An exposed β-strand poses a double problem for a binder. Its backbone offers hydrogen bonds to any strand that lines up beside it, but recognition also requires a fit to the greasy, polar and charged side chains around it. The site on the DUF2642 domain-containing protein from Brevibacillus was of this kind, a strand bordered by helical and loop residues, and a series of 85-residue minibinders was ranked against it. None of these binders was made or assayed, and all structures and effects on binding were computed.

Target sequence: MASISPNSHIPLPGTPLYQLLSQGIGSAIEVRTIGGEIKGKLTGVTTGVISLQTEDASILHIVFQTVISFSFVK

Starting binder sequence: ELALRRLRARAAGITNRNFRATATLERVGGLLVFVVALTRPGDPPSDPVFQKVVLVPVDDPEGDEIVEREMADFLALMRRIRDAN

A model of the two together, with the target as the first chain:
């Protein structure tokens, strides 16, 4: 059980960060991670993972703990 | 704390009647959460046309520089949008 773990900042349902990400489903998103920058359409948000569809139609799953920043543009 | 005051002052200085610019910095556990957003007049604050969230470990020695760089990028975006309207 990780009740007070590093995952306390994970976007859980009911948190402002989860709401922000959920409102962006379907929108173009740019995500900077420790492994580089990824661009695509945000297709899903789950506990600790966000999903993007890239320009080649591949689905990428990004562990949120690796995310440095993300942005939405309409 | 000092970085937050500077960020809020800079955001207030660029807000105009065409857009509402906001910048917030909040500590959540081991992270500083820096959020910048642009909202159209008449749109709810929950529906920005641009939003970026930066997650900075509180113990990152480059954390202040990261936030300052992100604020500079946001101000540059604001200038581009203002000039396009």
């Amino acid at each position: 059980m990780a009740s007070i773990s590093p995952n306390s900042h994970i976007p859980l349902p009911g948190t402002p960060l989860y709401q922000l990400l959920s409102q962006g489903i379907g929108s173009a998103i740019e995500v900077r991670t420790i492994g580089g920058e990824i661009k695509g359409k945000l297709t899903g948000v789950t506990t600790g993972v966000i999903s993007l569809q890239t320009e080649d139609a591949s689905i990428l799953h990004i562990v949120f703990q690796t995310v440095i920043s993300f942005s939405f543009v309409k | 704390e000092l970085a937050l005051r500077r960020l809020r002052a800079r955001a207030a200085g660029i807000t105009n009647r065409n857009f509402r610019a906001t910048a917030t910095l909040e500590r959540v556990g081991g992270l500083l959460v820096f959020v910048v957003a642009l909202t159209r007049p008449g749109d709810p604050p929950s529906d920005p046309v641009f939003q970026k969230v930066v997650l900075v470990p509180v113990d990152d020695p480059e954390g202040d520089e990261i936030v300052e760089r992100e604020m500079a990028d946001f101000l540059a975006l604001m200038r581009r949008i203002r000039d396009a309207n």

In the starting model, the binder's third strand ran alongside the target's strand. Binder residues V49, Q51, V53 and L55 formed backbone hydrogen bonds with target residues K74, F72, F70 and I68, respectively.

The first candidate carried E62→D, which shortened an acidic side chain in a binder loop that had no lasting contact with the target. The substitution appeared inconsequential for predicted binding. The aspartate also stayed out of the interface, where its length presumably mattered little, and the starting design remained the best so far.

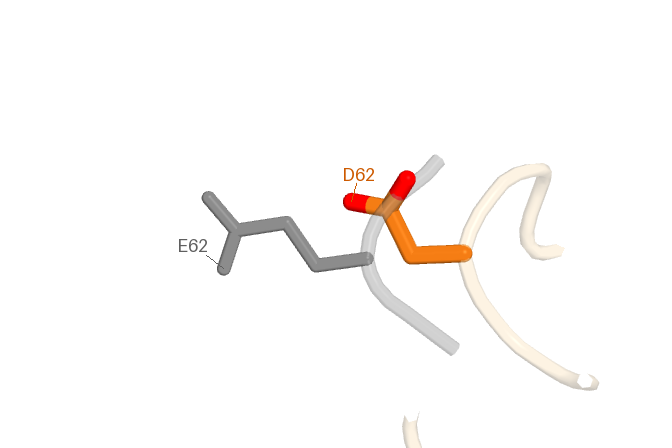
Binder substitution E62→D, with the old side chain in gray and the new in orange; target residues, blue in close-ups, are too distant to be drawn here. Each close-up shows one of several predicted models, with close polar atoms joined by dashes; the text follows the consensus of the predictions, so the two can differ.

The next candidate, F50→A, removed from the binder's third strand an aromatic ring that had rested against target S71 and V73. Predicted binding, given this substitution, rose sharply. The alanine only grazed target F72 and V73, but E70, in the binder's second helix, now lay against target R32 and I68 and formed a hydrogen bond with target S69. The ring may have been an obstacle despite its own contacts, keeping the helix from settling onto the target. A50 was carried forward.

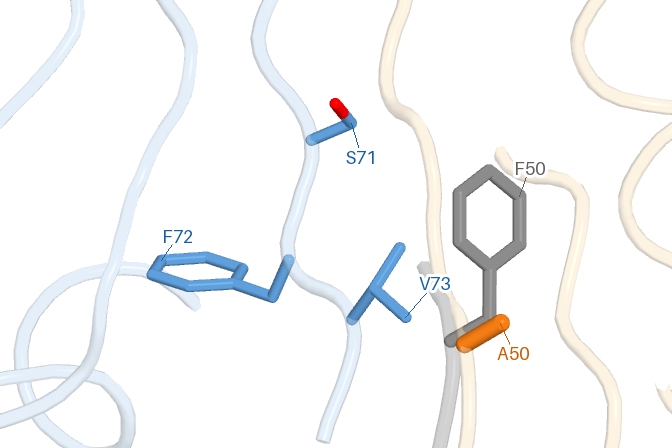
Binder substitution F50→A beside target S71, F72 and V73.

Two substitutions in the binder's first strand came together, E26→F and V28→E. The glutamate at 26 had touched target P16, while the valine at 28 had no regular partner on the target. Owing to the pair, the modelled complex strengthened. Binder F26 covered target P16 and L20, and binder E28 nestled among target H9, T15 and L17, forming hydrogen bonds with the first two and with the backbone of the third. Elsewhere, binder L31 reached target N7, and binder Q51 lost touch with target L20.

A nonpolar ring plausibly suited the proline and leucine better than a charge had, while the new carboxylate found hydrogen-bond donors to compensate for the water it shed. Neither substitution was tried alone, so the credit could not be divided. Both were kept.

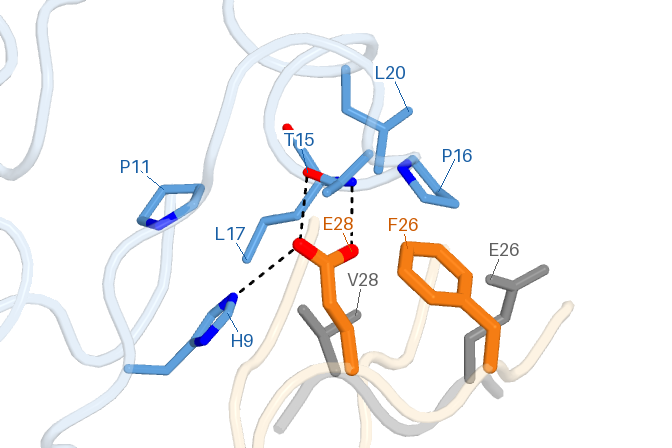
Binder substitutions E26→F and V28→E with target H9, P11, T15, P16, L17 and L20.

Another candidate combined Q51→Y and L55→V in the binder's pairing strand. Q51 had been making only its backbone bond to target F72, whereas L55 touched target L17 and F64 besides bonding to the backbone of target I68. In the prediction, the combination appeared to make little difference to binding. Both backbone links survived. The tyrosine lay against target L20, Q23 and F72, with hydrogen bonds to Q23 and the L20 backbone, and the valine kept target L17 but exchanged F64 for I68. Binder V33 and A50 also gained contact with target L17 and V73, respectively. Gains at one position may have offset losses at the other, or both changes may have been neutral. Neither was retained.

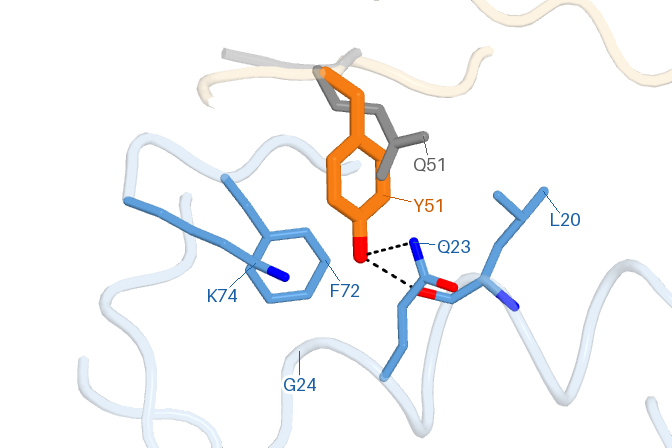
Binder substitution Q51→Y among target L20, Q23, G24, F72 and K74.

At the binder's amino terminus, E1→S replaced a glutamate that had no persistent contact with the target. With this substitution, computed binding rose. The serine did not engage the target either, so the contacts offered no explanation. S1 joined F26, E28 and A50 in the best design so far.

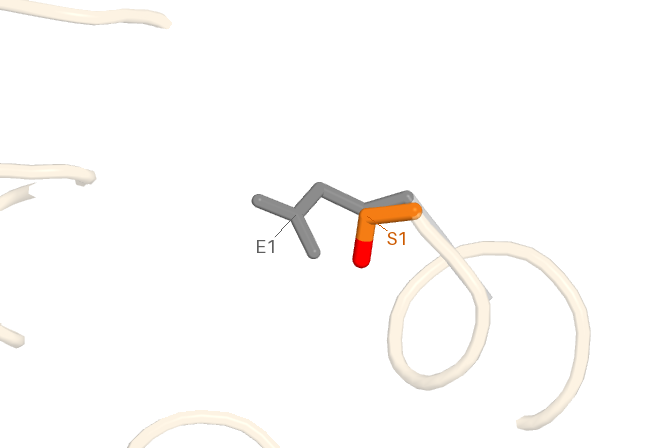
Binder substitution E1→S, with no target residue near enough to be drawn.

The substitution F26→V put a small branched side chain in place of the binder ring that spanned target P16 and L20. After this change, the modelled complex held about as well as before. Valine kept the contact with target P16 but fell short of L20, which suggested that neither the ring nor its longer reach was essential. The best design so far kept F26.

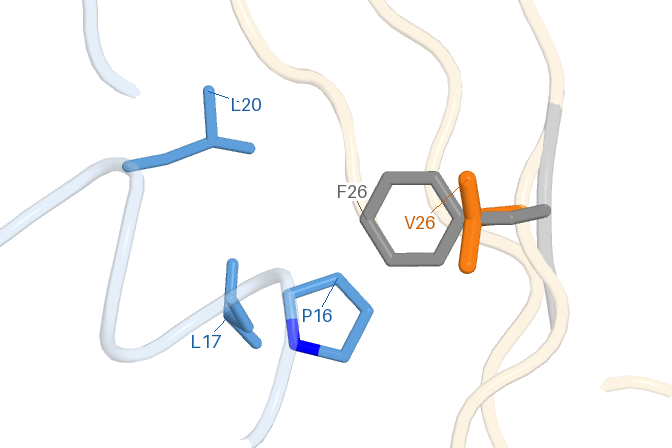
Binder substitution F26→V facing target P16, L17 and L20.

In a binder loop, D47→E lengthened an aspartate that formed a salt bridge with target K74. The change appeared immaterial to predicted binding and was not adopted. Although the charge was preserved, the glutamate made no stable contact with the target. The bridge was probably worth little, as is common where water competes for both ions.

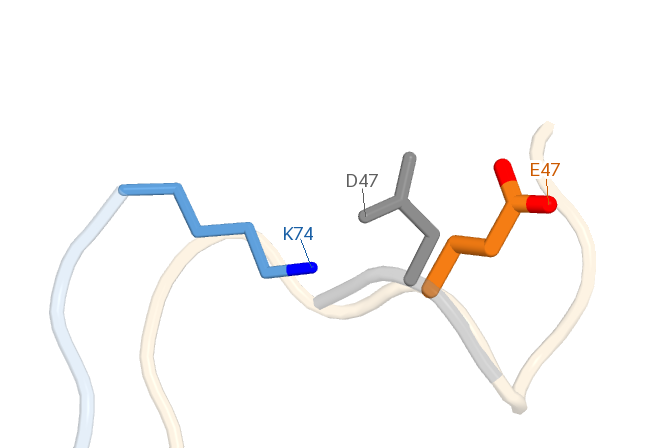
Binder substitution D47→E near target K74.

The following candidate joined P41→V, at a binder loop position out of contact with the target, to L55→I, where the leucine touched target L17 and F64. Given both substitutions, predicted binding stayed level. V41 found no partner, and I55 reproduced the leucine's contacts, including the backbone bond to target I68. The target seemed to meet much the same nonpolar surface as before, and neither change was carried forward.

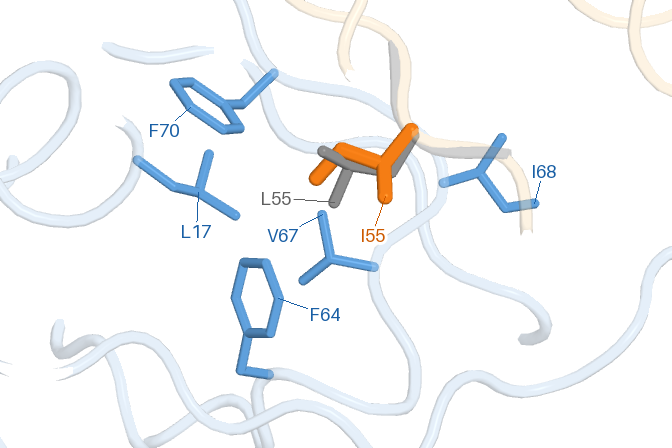
Binder substitution L55→I with target L17, F64, V67, I68 and F70.

Farther along the binder's third strand, P57→R introduced a long, positively charged side chain in place of a proline that had not engaged the target. The complex was predicted to remain about as stable as it had been. The arginine reached target S5 but formed no salt bridge or hydrogen bond, and such a peripheral touch from a flexible side chain probably offered little. P57 stayed.

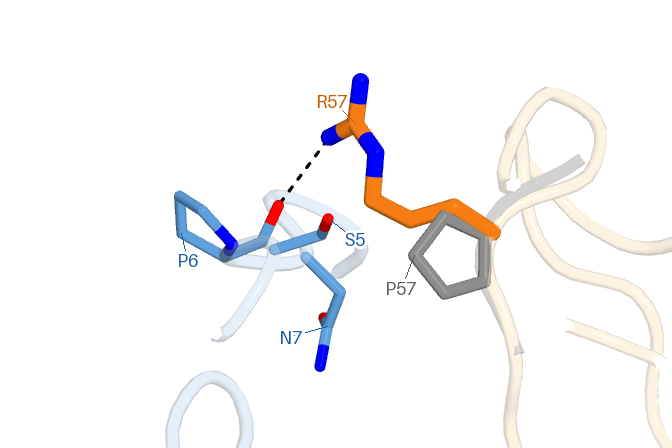
Binder substitution P57→R beside target S5, P6 and N7.

In the binder's second helix, F74→P replaced a ring that lay against target S71 and V73. This substitution appeared detrimental to predicted binding. Proline lost both contacts, and the interface shifted elsewhere: binder F26 moved from target L20 to L17, while binder A50 and L55 picked up target V73 and V67, respectively. The missing ring was one likely cost. Distortion of the helix was another, since proline lacks the amide hydrogen needed for helical hydrogen bonding. This candidate could not distinguish the two, and F74 was retained.

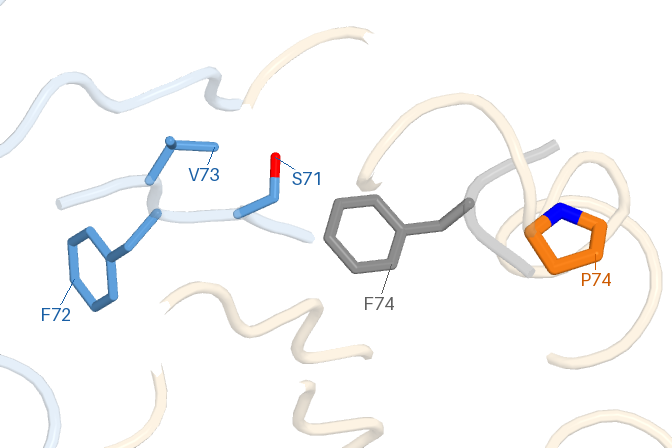
Binder substitution F74→P opposite target S71, F72 and V73.

The substitution L55→I was then made alone, again at the binder leucine that met target L17 and F64. Computed binding, with this change, held steady. The isoleucine preserved those contacts and the backbone bond to target I68, and in this model also touched target F70. The two isomers seemed to serve this hydrophobic patch equally well, and leucine remained in place.

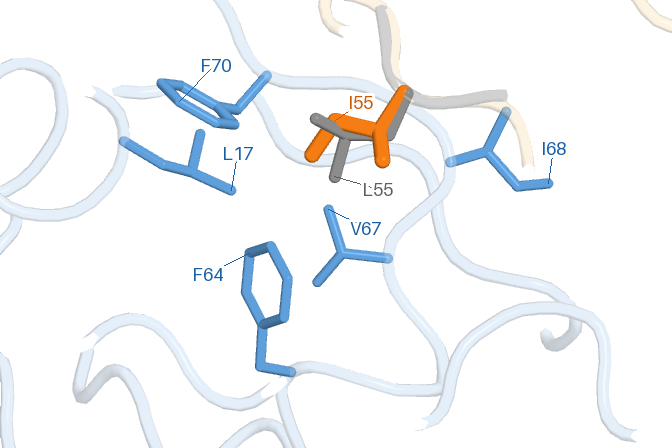
Binder substitution L55→I amid target L17, F64, V67, I68 and F70.

Next, L77→A trimmed a side chain of the binder's second helix that had only brushed target V73. With the smaller residue, the modelled complex stayed as firm as before. The alanine had no sustained contact with the target, which suggested that the leucine's glancing touch had contributed little. The substitution was set aside.

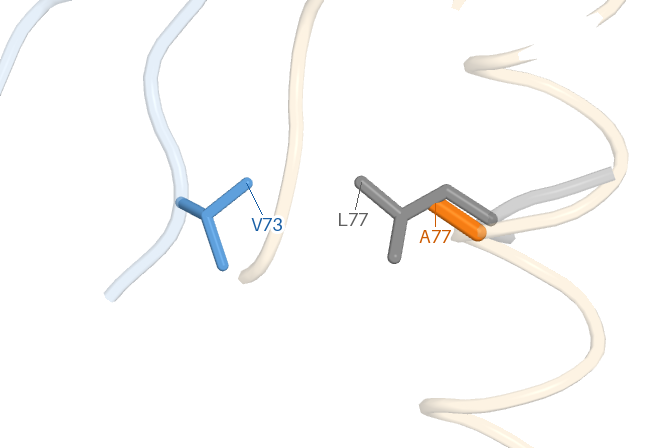
Binder substitution L77→A near target V73.

In the same helix, E70→I exchanged a charged side chain for a hydrocarbon. The glutamate had lain against target R32 and S69, forming a salt bridge with the arginine and a hydrogen bond with the serine. The exchange appeared neutral for predicted binding. Isoleucine gave up both polar interactions but still leaned on target R32, and binder L55 gained contact with target V67. The polar bonds may have done little more than repay the cost of taking the carboxylate out of water. E70 was kept.

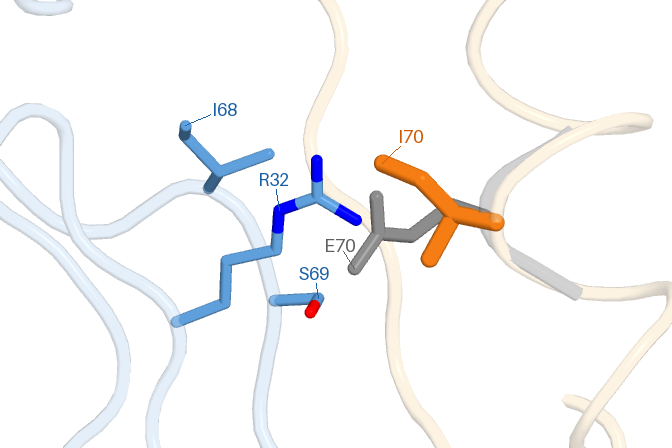
Binder substitution E70→I with target R32, I68 and S69.

A further candidate paired V35→T, in the binder's second strand, with the loop substitution E62→D. V35 had just skimmed target L20, and E62 lay outside the interface. Given this pair, binding was predicted to be essentially unchanged. The threonine skimmed the same leucine, and the aspartate again had no partner. Threonine resembles valine in shape, and so marginal a contact probably imposed little penalty on its hydroxyl. Neither substitution was taken up.

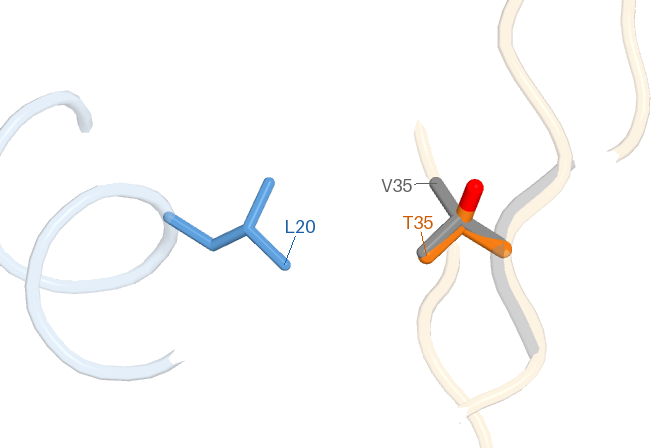
Binder substitution V35→T beside target L20.

The substitution E70→D kept the charge but shortened the binder side chain that bonded to target R32 and S69. As a result, the modelled complex neither strengthened nor weakened appreciably. Aspartate maintained both the salt bridge and the hydrogen bond, though it lay less closely against the serine. The site apparently accommodated either length of acid, and the glutamate stayed.

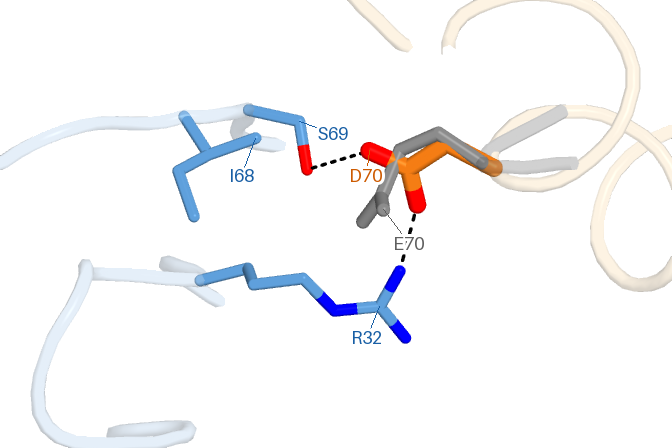
Binder substitution E70→D facing target R32, I68 and S69.

With E70→N, a neutral amide replaced the same binder glutamate, the partner of target R32 and S69. The substitution appeared to have little bearing on predicted binding and was not kept. Asparagine made only a hydrogen bond to target R32, and binder V53 lost its contact with target L20. Taken with the isoleucine and aspartate variants, this suggested that neither a negative charge nor a bond to the serine was required here.

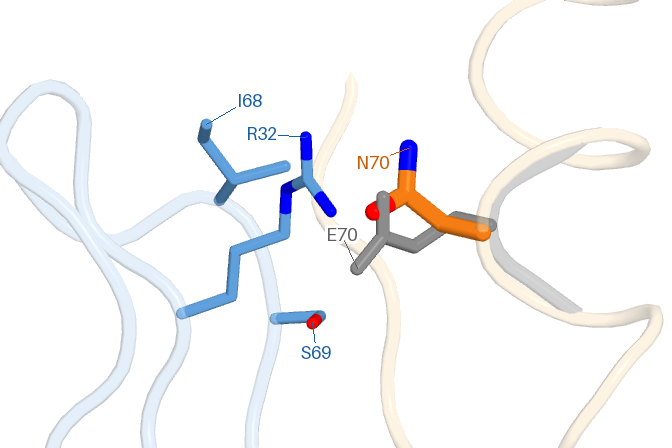
Binder substitution E70→N beside target R32, I68 and S69.

The best design overall carried E1→S, E26→F, V28→E and F50→A. It ranked far above the start in predicted binding, and its interface was modelled with confidence.

Final binder sequence: SLALRRLRARAAGITNRNFRATATLFREGGLLVFVVALTRPGDPPSDPVAQKVVLVPVDDPEGDEIVEREMADFLALMRRIRDAN

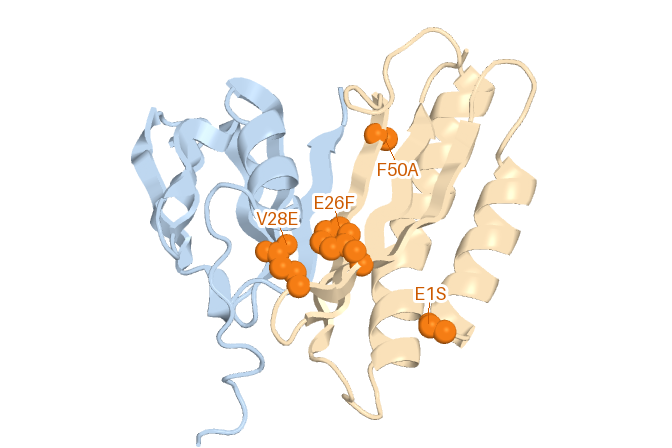
The whole final complex, with the target in pale blue, the binder in pale orange and the side chains that differ from the start as orange spheres.

The predictions favored a binder whose strand paired with target I68 to K74 through the backbones of positions 49, 51, 53 and 55. Nonpolar side chains backed up this pairing, with binder V53 against target L20 and F70, and leucine or isoleucine at binder position 55 against target L17 and F64. The largest gain came from a small side chain at binder position 50, which seemed to let the second helix approach, and in the best design that helix's F74 covered target S71 and V73. On the binder's first strand, the favored combination was a nonpolar residue at 26, either phenylalanine or valine, over target P16, with a glutamate at 28 bonded to target H9, T15 and the backbone of L17. Serine was preferred to glutamate at the binder's first position, for no reason visible at the interface.

The salt bridges from binder positions 47 and 70 each appeared dispensable, and candidates that added contacts at 51 or 57 brought no predicted advantage. The choices that the predictions argued against were a bulky ring at binder position 50, the combination of glutamate at 26 with valine at 28, and proline in place of the helical phenylalanine at 74.